Target, archaeal small ribosomal subunit protein eS24: MMEVKLVSRSKNPFFNREEVEFVVEHEGEGTPNRVEVRRKLAALLNVSLDQVFIRKIETEYGVGQSKGVARVYSSKDVALQIEPDYLINRNLGDESKGAA

Starting antibody Fv, numbered sequentially along each chain: VH: QVQLQQPGAELVKPGASVKLSCKASGYTFTGDLMHWVKQRPGRGLEWIGRIEPGSGDTAYNEKFKSKATLQVDKPSSTAYMQLSSLTSEDSAVYYCARGYRFGGSLFDYWGQGTTLTVSS VL: QAVVTQESALTTSPGETVTLTCRSSTGAVTEDNYANWVQEKPDHLFTGLIGGTSNRIPGVPARFSGSLIGDKAALTITGGQTEDEAIYFCALIYGEHIVFGGGTKLTVL

Co-folded model of the target and the binder:
């Protein structure tokens, strides 16, 4: 049973986006599914999925917990202007794959 | 056409304060950031801080937090930087520069700079 | 405090390609540093060239390109021209702060 909790949410001082720190509780489960985490973040933040971009998730072994950082843009168009290409591909490409 | 207009020069005495202006035109003033940058010979460029004109929100280089205060006047589309307790170390050229929040450009358009001379 | 280092001076010739670099004291420069490049011409004429590592600002000639090369940000001028003689500054974001490099004086002979 995977649960996502927000740790912090702050406005980026230079870009039209927010910086979000979060924790994933996944005791008894393997590495968190990035698509499912991203979807839960969008729900918690009350935004569209294409506004949320996970930068990293780091699993802490022995605790059943992972820590992560995400970026939340005001729109997909703004994200495409600011977010590094490899993170765009990782997050938007993961959408199609994670449905399996 | 984006333009940032600054006075060419200011002469002030040590210990005084000065308020430098930057009048913006050619874009929506409240939609983008305004940065302030200090230039001294041999010292290159130093980022002082930036203001978000719509909200008045500011962020400063820690080195300048006790020296500089950023403000805006929205009706006139003018950004201001006040420098306090002036010393000869404050003699420099000061620029305003626009930061585009919806893209990766921090300094796309620049004012021509104000030369501040602090002299007794 | 992070230190951003650039070549102090470079010389090129018209038609040649030259690359200016921007190094961070804290480690490799990445896309998360959002490297910006700015040109200074006489007298105090500043023009933005590149933002977000590689995004050319509208109106900037196509001969200017930005990239990451190894651990550094880079500005490449392909087919340099005499009017490209200027001082070039890079700027890197570190969290909530911006640090400029010392500037590279480019001479075109």
């Amino acid at each position: 049973m995977m649960e996502v909790k927000l740790v912090s949410r702050s406005k980026n001082p230079f870009f039209n986006r927010e910086e979000v720190e979060f924790v994933v509780e996944h005791e008894g489960e393997g590495t968190p599914n990035r698509v499912e985490v991203r979807r839960k973040l969008a729900a918690l933040l009350n935004v569209s999925l294409d506004q949320v971009f996970i930068r990293k998730i780091e699993t802490e072994y022995g605790v059943g917990q992972s820590k992560g950082v995400a970026r939340v843009y005001s729109s997909k168009d703004v994200a495409l202007q600011i977010e590094p290409d490899y993170l765009i591909n990782r997050n938007l490409g993961d959408e199609s794959k994670g449905a399996a | 056409q984006v333009q940032l207009q600054q006075p060419g020069a200011e002469l002030v005495k040590p210990g005084a304060s000065v308020k430098l202006s930057c009048k913006a035109s050619g874009y929506t003033f409240t939609g983008d950031l305004m940065h302030w940058v200090k230039q001294r010979p041999g010292r290159g460029l130093e980022w002082i801080g930036r203001i978000e004109p719509g909200s008045g929100d500011t962020a400063y280089n820690e080195k300048f937090k006790s020296k500089a205060t950023l403000q805006v006047d929205k009706p006139s589309s003018t950004a201001y930087m006040q420098l306090s307790s002036l010393t000869s170390e404050d003699s420099a050229v000061y620029y305003c520069a626009r930061g585009y929040r919806f893209g990766g450009s921090l300094f796309d358009y620049w004012g021509q700079g104000t030369t501040l001379t602090v002299s007794s | 405090q992070a230190v951003v280092t650039q070549e102090s001076a470079l010389t090129t010739s018209p038609g040649e390609t030259v690359t200016l670099t921007c190094r961070s004291s804290t480690g490799a420069v990445t896309e998360d540093n959002y490297a910006n490049w700015v040109q200074e011409k006489p007298d105090h004429l500043f023009t933005g060239l590149i933002g977000g590592t590689s995004n050319r600002i509208p109106g900037v000639p196509a001969r200017f390109s930005g990239s990451l090369i190894g651990d550094k940000a880079a500005l490449t001028i392909t087919g340099g021209q005499t009017e490209d003689e200027a001082i070039y500054f890079c700027a890197l974001i570190y969290g909530e702060h911006i640090v400029f490099g010392g500037g590279t004086k480019l001479t075109v002979l």

All structures and effects on binding described here are computational predictions, and none has been tested by experiment.

## Variant 1

Heavy L33V + H35Y + G103R is predicted to diminish binding relative to the starting design, which remains the working design. Heavy Leu33 packs against target Phe14, whereas the shorter Val33 makes no steady contact; Tyr35 takes over the packing of His35 on the same ring. Arg103 adds a backbone hydrogen bond with target Gln81, but heavy Phe102 leaves target Asn16. These losses may outweigh the gains.

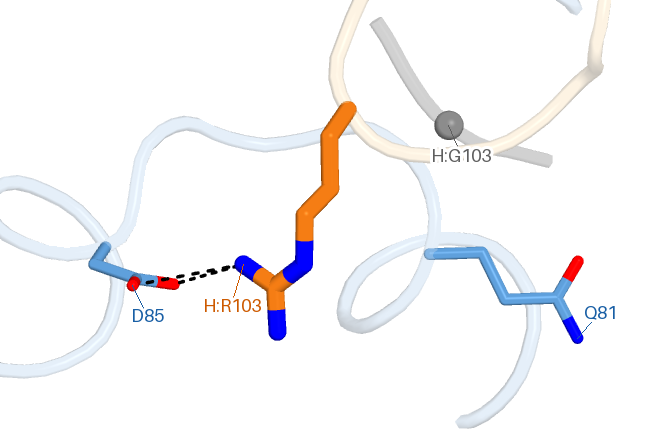
Heavy G103R near target Gln81 and Asp85, with the old binder laid onto the new pose (old side chain gray, new orange, target residues blue). Dashes in these pictures mark polar contacts in a single prediction; the description keeps to bonds found in a majority of the models.

## Variant 2

Heavy G99N + F102N + light A35P is expected to help binding and becomes the working design. In CDR-H3, Asn99 hydrogen-bonds to the backbone of target Phe14, where glycine had no steady contact. Asn102 replaces packing on target Asn16 with a hydrogen bond and also rests on target Val78. Light position 35 has no steady contact before or after. The new polar bonds plausibly offset heavy Arg50 losing its hold on target Pro13.

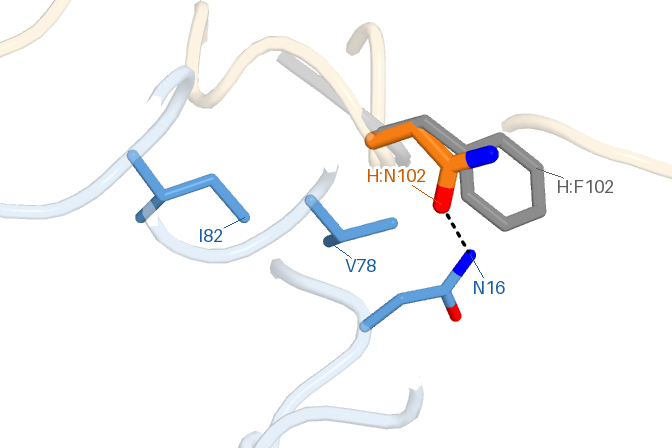
Heavy F102N with target Asn16, Val78 and Ile82.

## Variant 3

A much weaker binder is expected from heavy N102E + light N55L + E96L, and the edits are dropped. Glu102 loses the hydrogen bond to target Asn16, and neighboring heavy Arg101 also lets go of that residue. Light Leu55 packs on target Gln81 but cannot reproduce the bond from Asn55 to the target Ile82 backbone. Leu96 still packs on target Pro13, so the lost hydrogen bonds are the likelier cause.

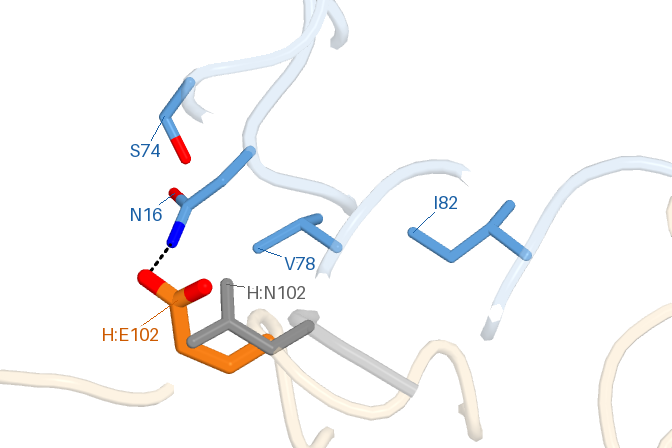
Heavy N102E with target Asn16, Ser74, Val78 and Ile82.

## Variant 4

Heavy Y100F + S105A + light Y34R is computed to be strongly unfavorable and is not kept. No reliable pose emerges, so its contacts are unknown. In the working design, the two heavy residues only graze target Phe15, while light Tyr34 packs on target Phe15 and Ile82. A flexible, charged arginine may be a poor substitute for that ring.

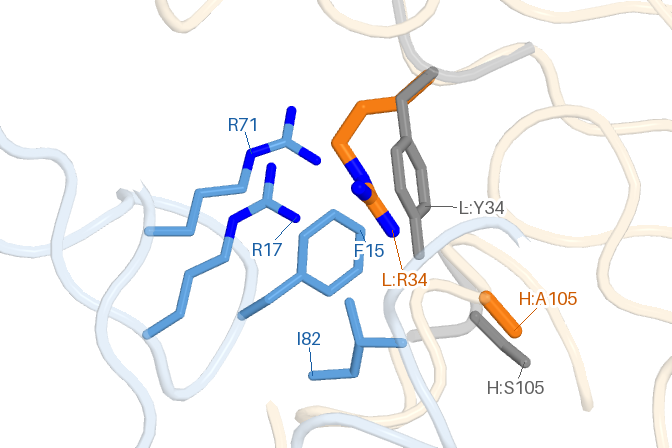
Light Y34R and heavy S105A laid onto the earlier design's pose, with target Phe15, Arg17, Arg71 and Ile82.

## Variant 5

Heavy R50F + G104A is predicted to stabilize the complex, and both edits are carried forward. Arg50 in CDR-H2 had only a marginal contact with target Pro13, whereas Phe50 packs on both Pro13 and Phe14, a nonpolar surface suited to an aromatic ring. Ala104, like the glycine before it, hardly meets the target. Light Tyr34 also gains a hydrogen bond to target Arg17. The new ring is the most visible explanation, although it is not tested alone.

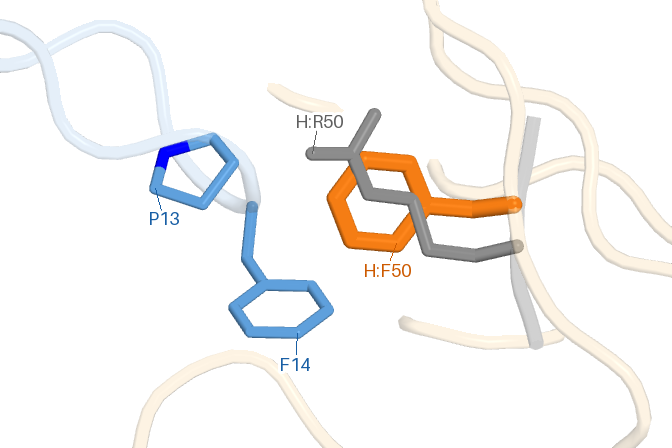
Heavy R50F with target Pro13 and Phe14.

## Variant 6

Heavy N99G + R101G + A104G is expected to hurt binding severely and is discarded. The pose is too uncertain to interpret. The edits remove the Asn99 side chain, which bonds to the target Phe14 backbone, and that of Arg101, which lies across target Phe14 and Phe15 in a residue also bonded to Pro13. Three added glycines could also make CDR-H3 too flexible.

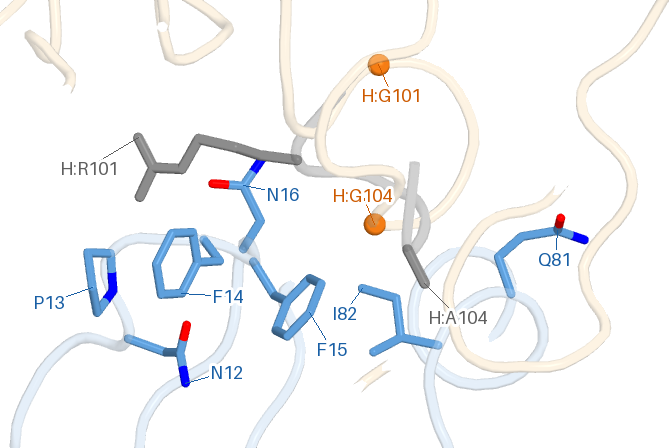
Heavy R101G and A104G laid onto the earlier design's pose, with target Asn12 through Asn16, Gln81 and Ile82.

## Variant 7

For heavy A104E + light Y34F + I93L, the prediction is sharply diminished binding, so the working design stands. Glu104 gains salt bridges with target Arg17 and Arg71. However, light Phe34 lacks the hydroxyl that bonded to Arg17, and Leu93 keeps target Phe14 but loses Phe15. Heavy Phe50 also leaves target Pro13, and the salt bridge from heavy Glu52 to target Lys11 breaks. The new charge pairs apparently cannot repay these losses.

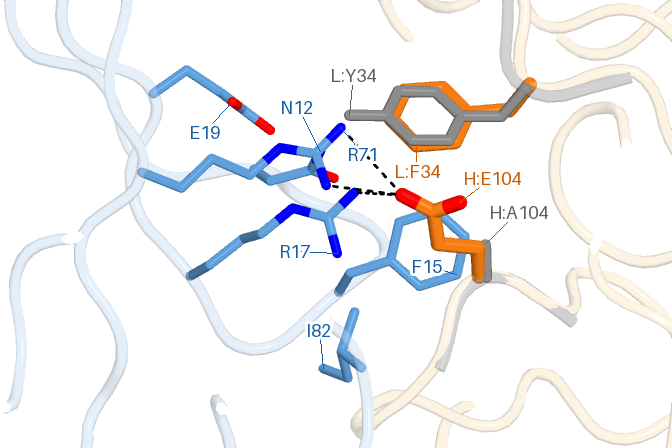
Light Y34F and heavy A104E with target Asn12, Phe15, Arg17, Glu19, Arg71 and Ile82, the old binder laid onto the new pose.

## Variant 8

Heavy F50R + R101P + N102D is predicted to destabilize the complex greatly and is rejected. The pose shifts. Arg50 bonds to the target Pro13 backbone, but Pro101 and Asp102 give up their predecessors' contacts along target Pro13 to Asn16. Light Asp32 also loses its salt bridge with target Arg71, suggesting that the disturbance spreads across both chains.

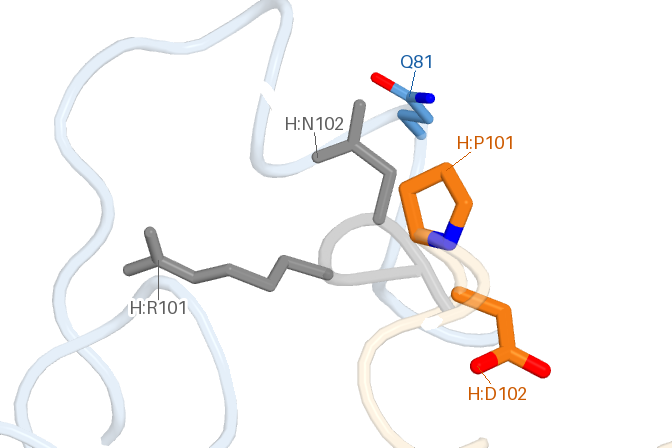
Heavy R101P and N102D near target Gln81, with the old binder laid onto the new pose.

## Variant 9

Heavy L33I + H35V + N102V is expected to be a far weaker binder and is set aside. The model cannot place it with confidence. Leu33 and His35 both pack on target Phe14, and side chains branched close to the backbone may fit that ring less well. Val102 also lacks the amide for bonding to target Asn16.

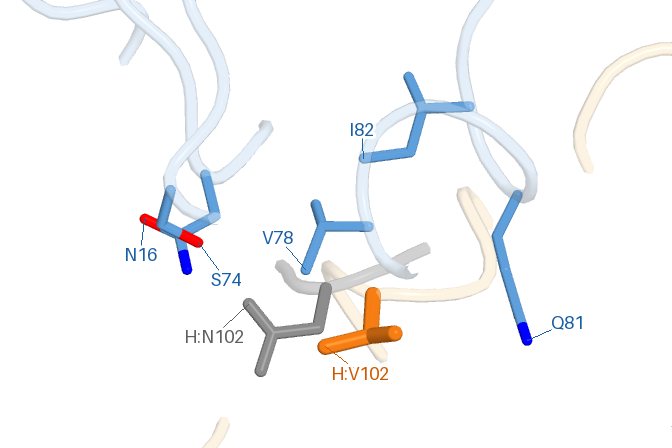
Heavy N102V with target Asn16, Ser74, Val78, Gln81 and Ile82.

## Variant 10

Heavy L106R + light E31G + I98F is computed to be highly unfavorable and is not retained. It likewise yields no dependable pose. Heavy Leu106 and light Ile98 flank target Phe14, where added charge or bulk may be hard to accommodate. Glycine also removes the side chain that light Glu31 rests on target Pro84.

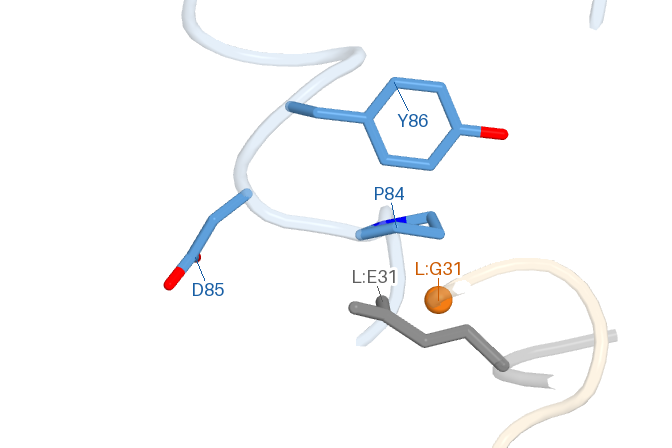
Light E31G with target Pro84, Asp85 and Tyr86.

## Variant 11

Heavy R101P + light E31D + I93L is predicted to diminish binding substantially, leaving the working design unchanged. Both light edits preserve their contacts, Asp31 with target Pro84 and Leu93 with target Phe14 and Phe15. Pro101 keeps a backbone bond with target Asn16 but loses the bond to Pro13 and the packing on Phe14. This suggests that arginine earns its place despite the nearby positive charge of target Lys11.

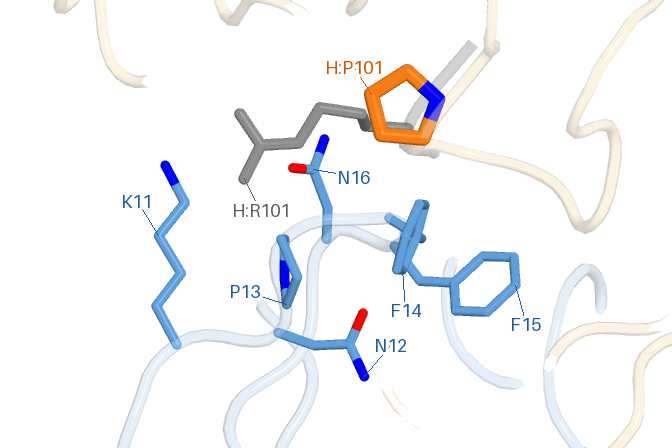
Heavy R101P with target Lys11 through Asn16.

## Variant 12

Light N55R + I57R + H97T is predicted to boost binding and becomes the working design. In CDR-L2, Asn55 bonded to the target Gln81 backbone. The longer light Arg55 bonds to the backbones of target Leu80, Gln81 and Glu83 and forms a salt bridge with target Asp85. Arginine suits such a cluster of carbonyl and carboxylate oxygens. Arg57 has no steady contact and Thr97 only brushes target Phe14, so position 55 is the probable, though not isolated, source of the gain.

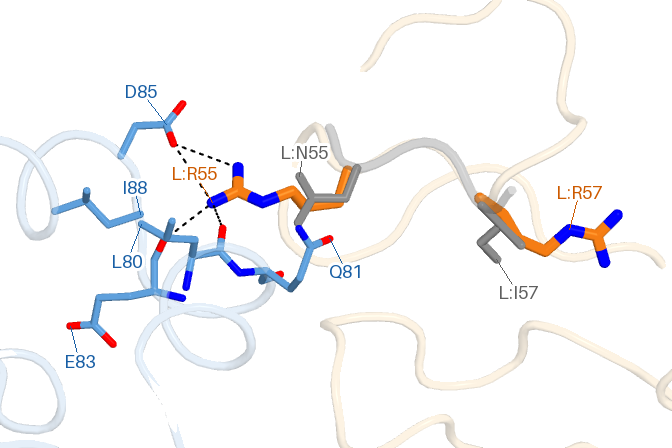
Light N55R and I57R with target Leu80, Gln81, Glu83, Asp85 and Ile88.

## Variant 13

Heavy N102E + light R55L + E96Y is expected to hurt binding considerably and is dropped. Glu102 keeps the packing on target Val78 but not the bond to target Asn16. Light Leu55 trades the whole polar network of arginine for packing on target Gln81, while Tyr96 stays on target Pro13. As in variant 3, nonpolar contact seems a poor exchange for hydrogen bonds.

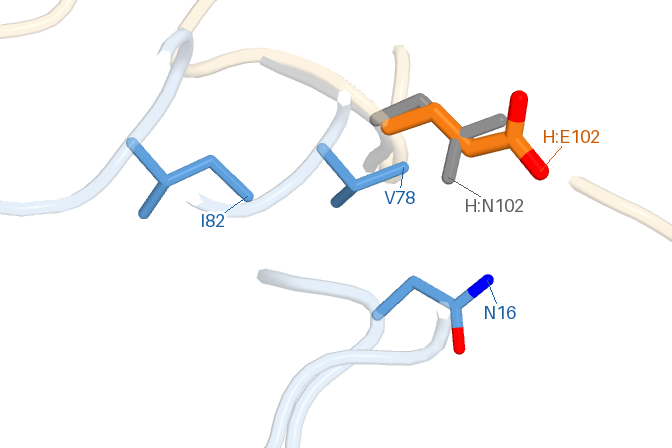
Heavy N102E with target Asn16, Val78 and Ile82.

## Variant 14

Marked destabilization of the complex is predicted for heavy R101P + G103E + light Y34L, which is not adopted. Pro101 again loses the bond to target Pro13. Light Leu34 retains packing on target Phe15 but cannot hydrogen-bond to target Arg17. Glu103 gains packing on target Gln81 and light Asp32 pairs with Arg17, evidently without making up the difference.

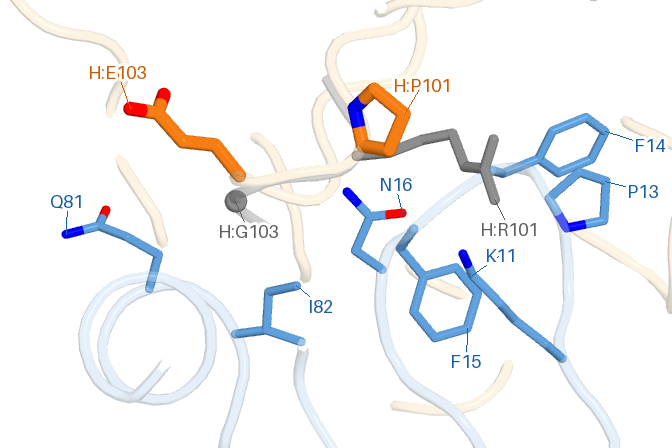
Heavy R101P and G103E with target Lys11, Pro13 through Asn16, Gln81 and Ile82.

## Variant 15

Heavy R101P + G103L is expected to be a much weaker binder and is discarded. Pro101 keeps only its packing on target Phe15, losing the bonds to Pro13 and Asn16. Leu103, like glycine, scarcely reaches the target. Heavy Asn102 moves off target Asn16 and Val78 toward Gln81, suggesting that the edits reshape CDR-H3.

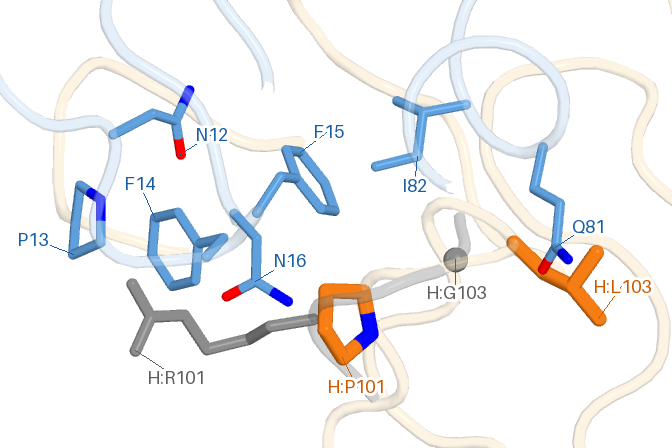
Heavy R101P and G103L with target Asn12 through Asn16, Gln81 and Ile82.

## Final design

Variant 12 is the best design, expected to be a far stronger binder than the start, with a confidently modeled interface. It carries heavy R50F + G99N + F102N + G104A and light A35P + N55R + I57R + H97T.

Final sequences: VH: QVQLQQPGAELVKPGASVKLSCKASGYTFTGDLMHWVKQRPGRGLEWIGFIEPGSGDTAYNEKFKSKATLQVDKPSSTAYMQLSSLTSEDSAVYYCARNYRNGASLFDYWGQGTTLTVSS VL: QAVVTQESALTTSPGETVTLTCRSSTGAVTEDNYPNWVQEKPDHLFTGLIGGTSRRRPGVPARFSGSLIGDKAALTITGGQTEDEAIYFCALIYGETIVFGGGTKLTVL

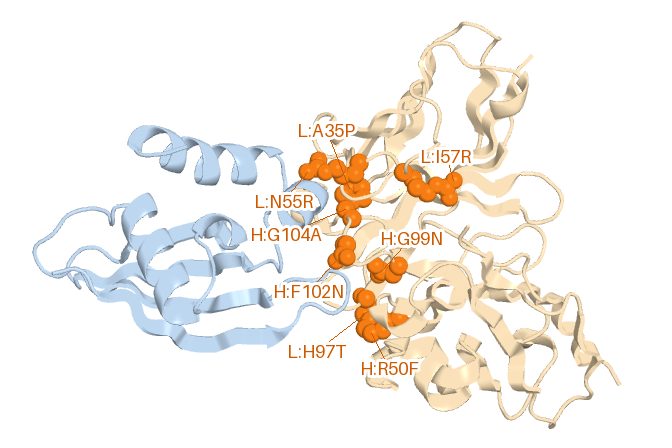
The whole final complex, with the target pale blue, the binder pale orange and side chains that differ from the start as orange spheres.

## What the target wants

The predictions favor a largely nonpolar cradle for the target's Pro13, Phe14 and Phe15 loop. Heavy Leu33, His35, Phe50 and Leu106 and light Ile93 and Ile98 surround Phe14. Light Tyr34 supplies a ring for Phe15 and a hydroxyl for target Arg17.

Along the same loop, they favor hydrogen-bonding side chains in CDR-H3: Asn99 for the Phe14 backbone, Arg101 for the Pro13 backbone and Asn102 for Asn16. At the edges, light Arg55 serves the target's Leu80 to Asp85 stretch, heavy Glu52 pairs with target Lys11, and light Asp32 pairs with target Arg55 and Arg71.

The predictions argue against proline or glycine at heavy 101, acidic residues or valine at heavy 102, large side chains at heavy 103, leucine at light 55, and replacing light Tyr34. Every variant combines edits, so these preferences are inferences. Overall, they favor adding contacts while preserving the packing and hydrogen bonds around the target's Phe14 loop.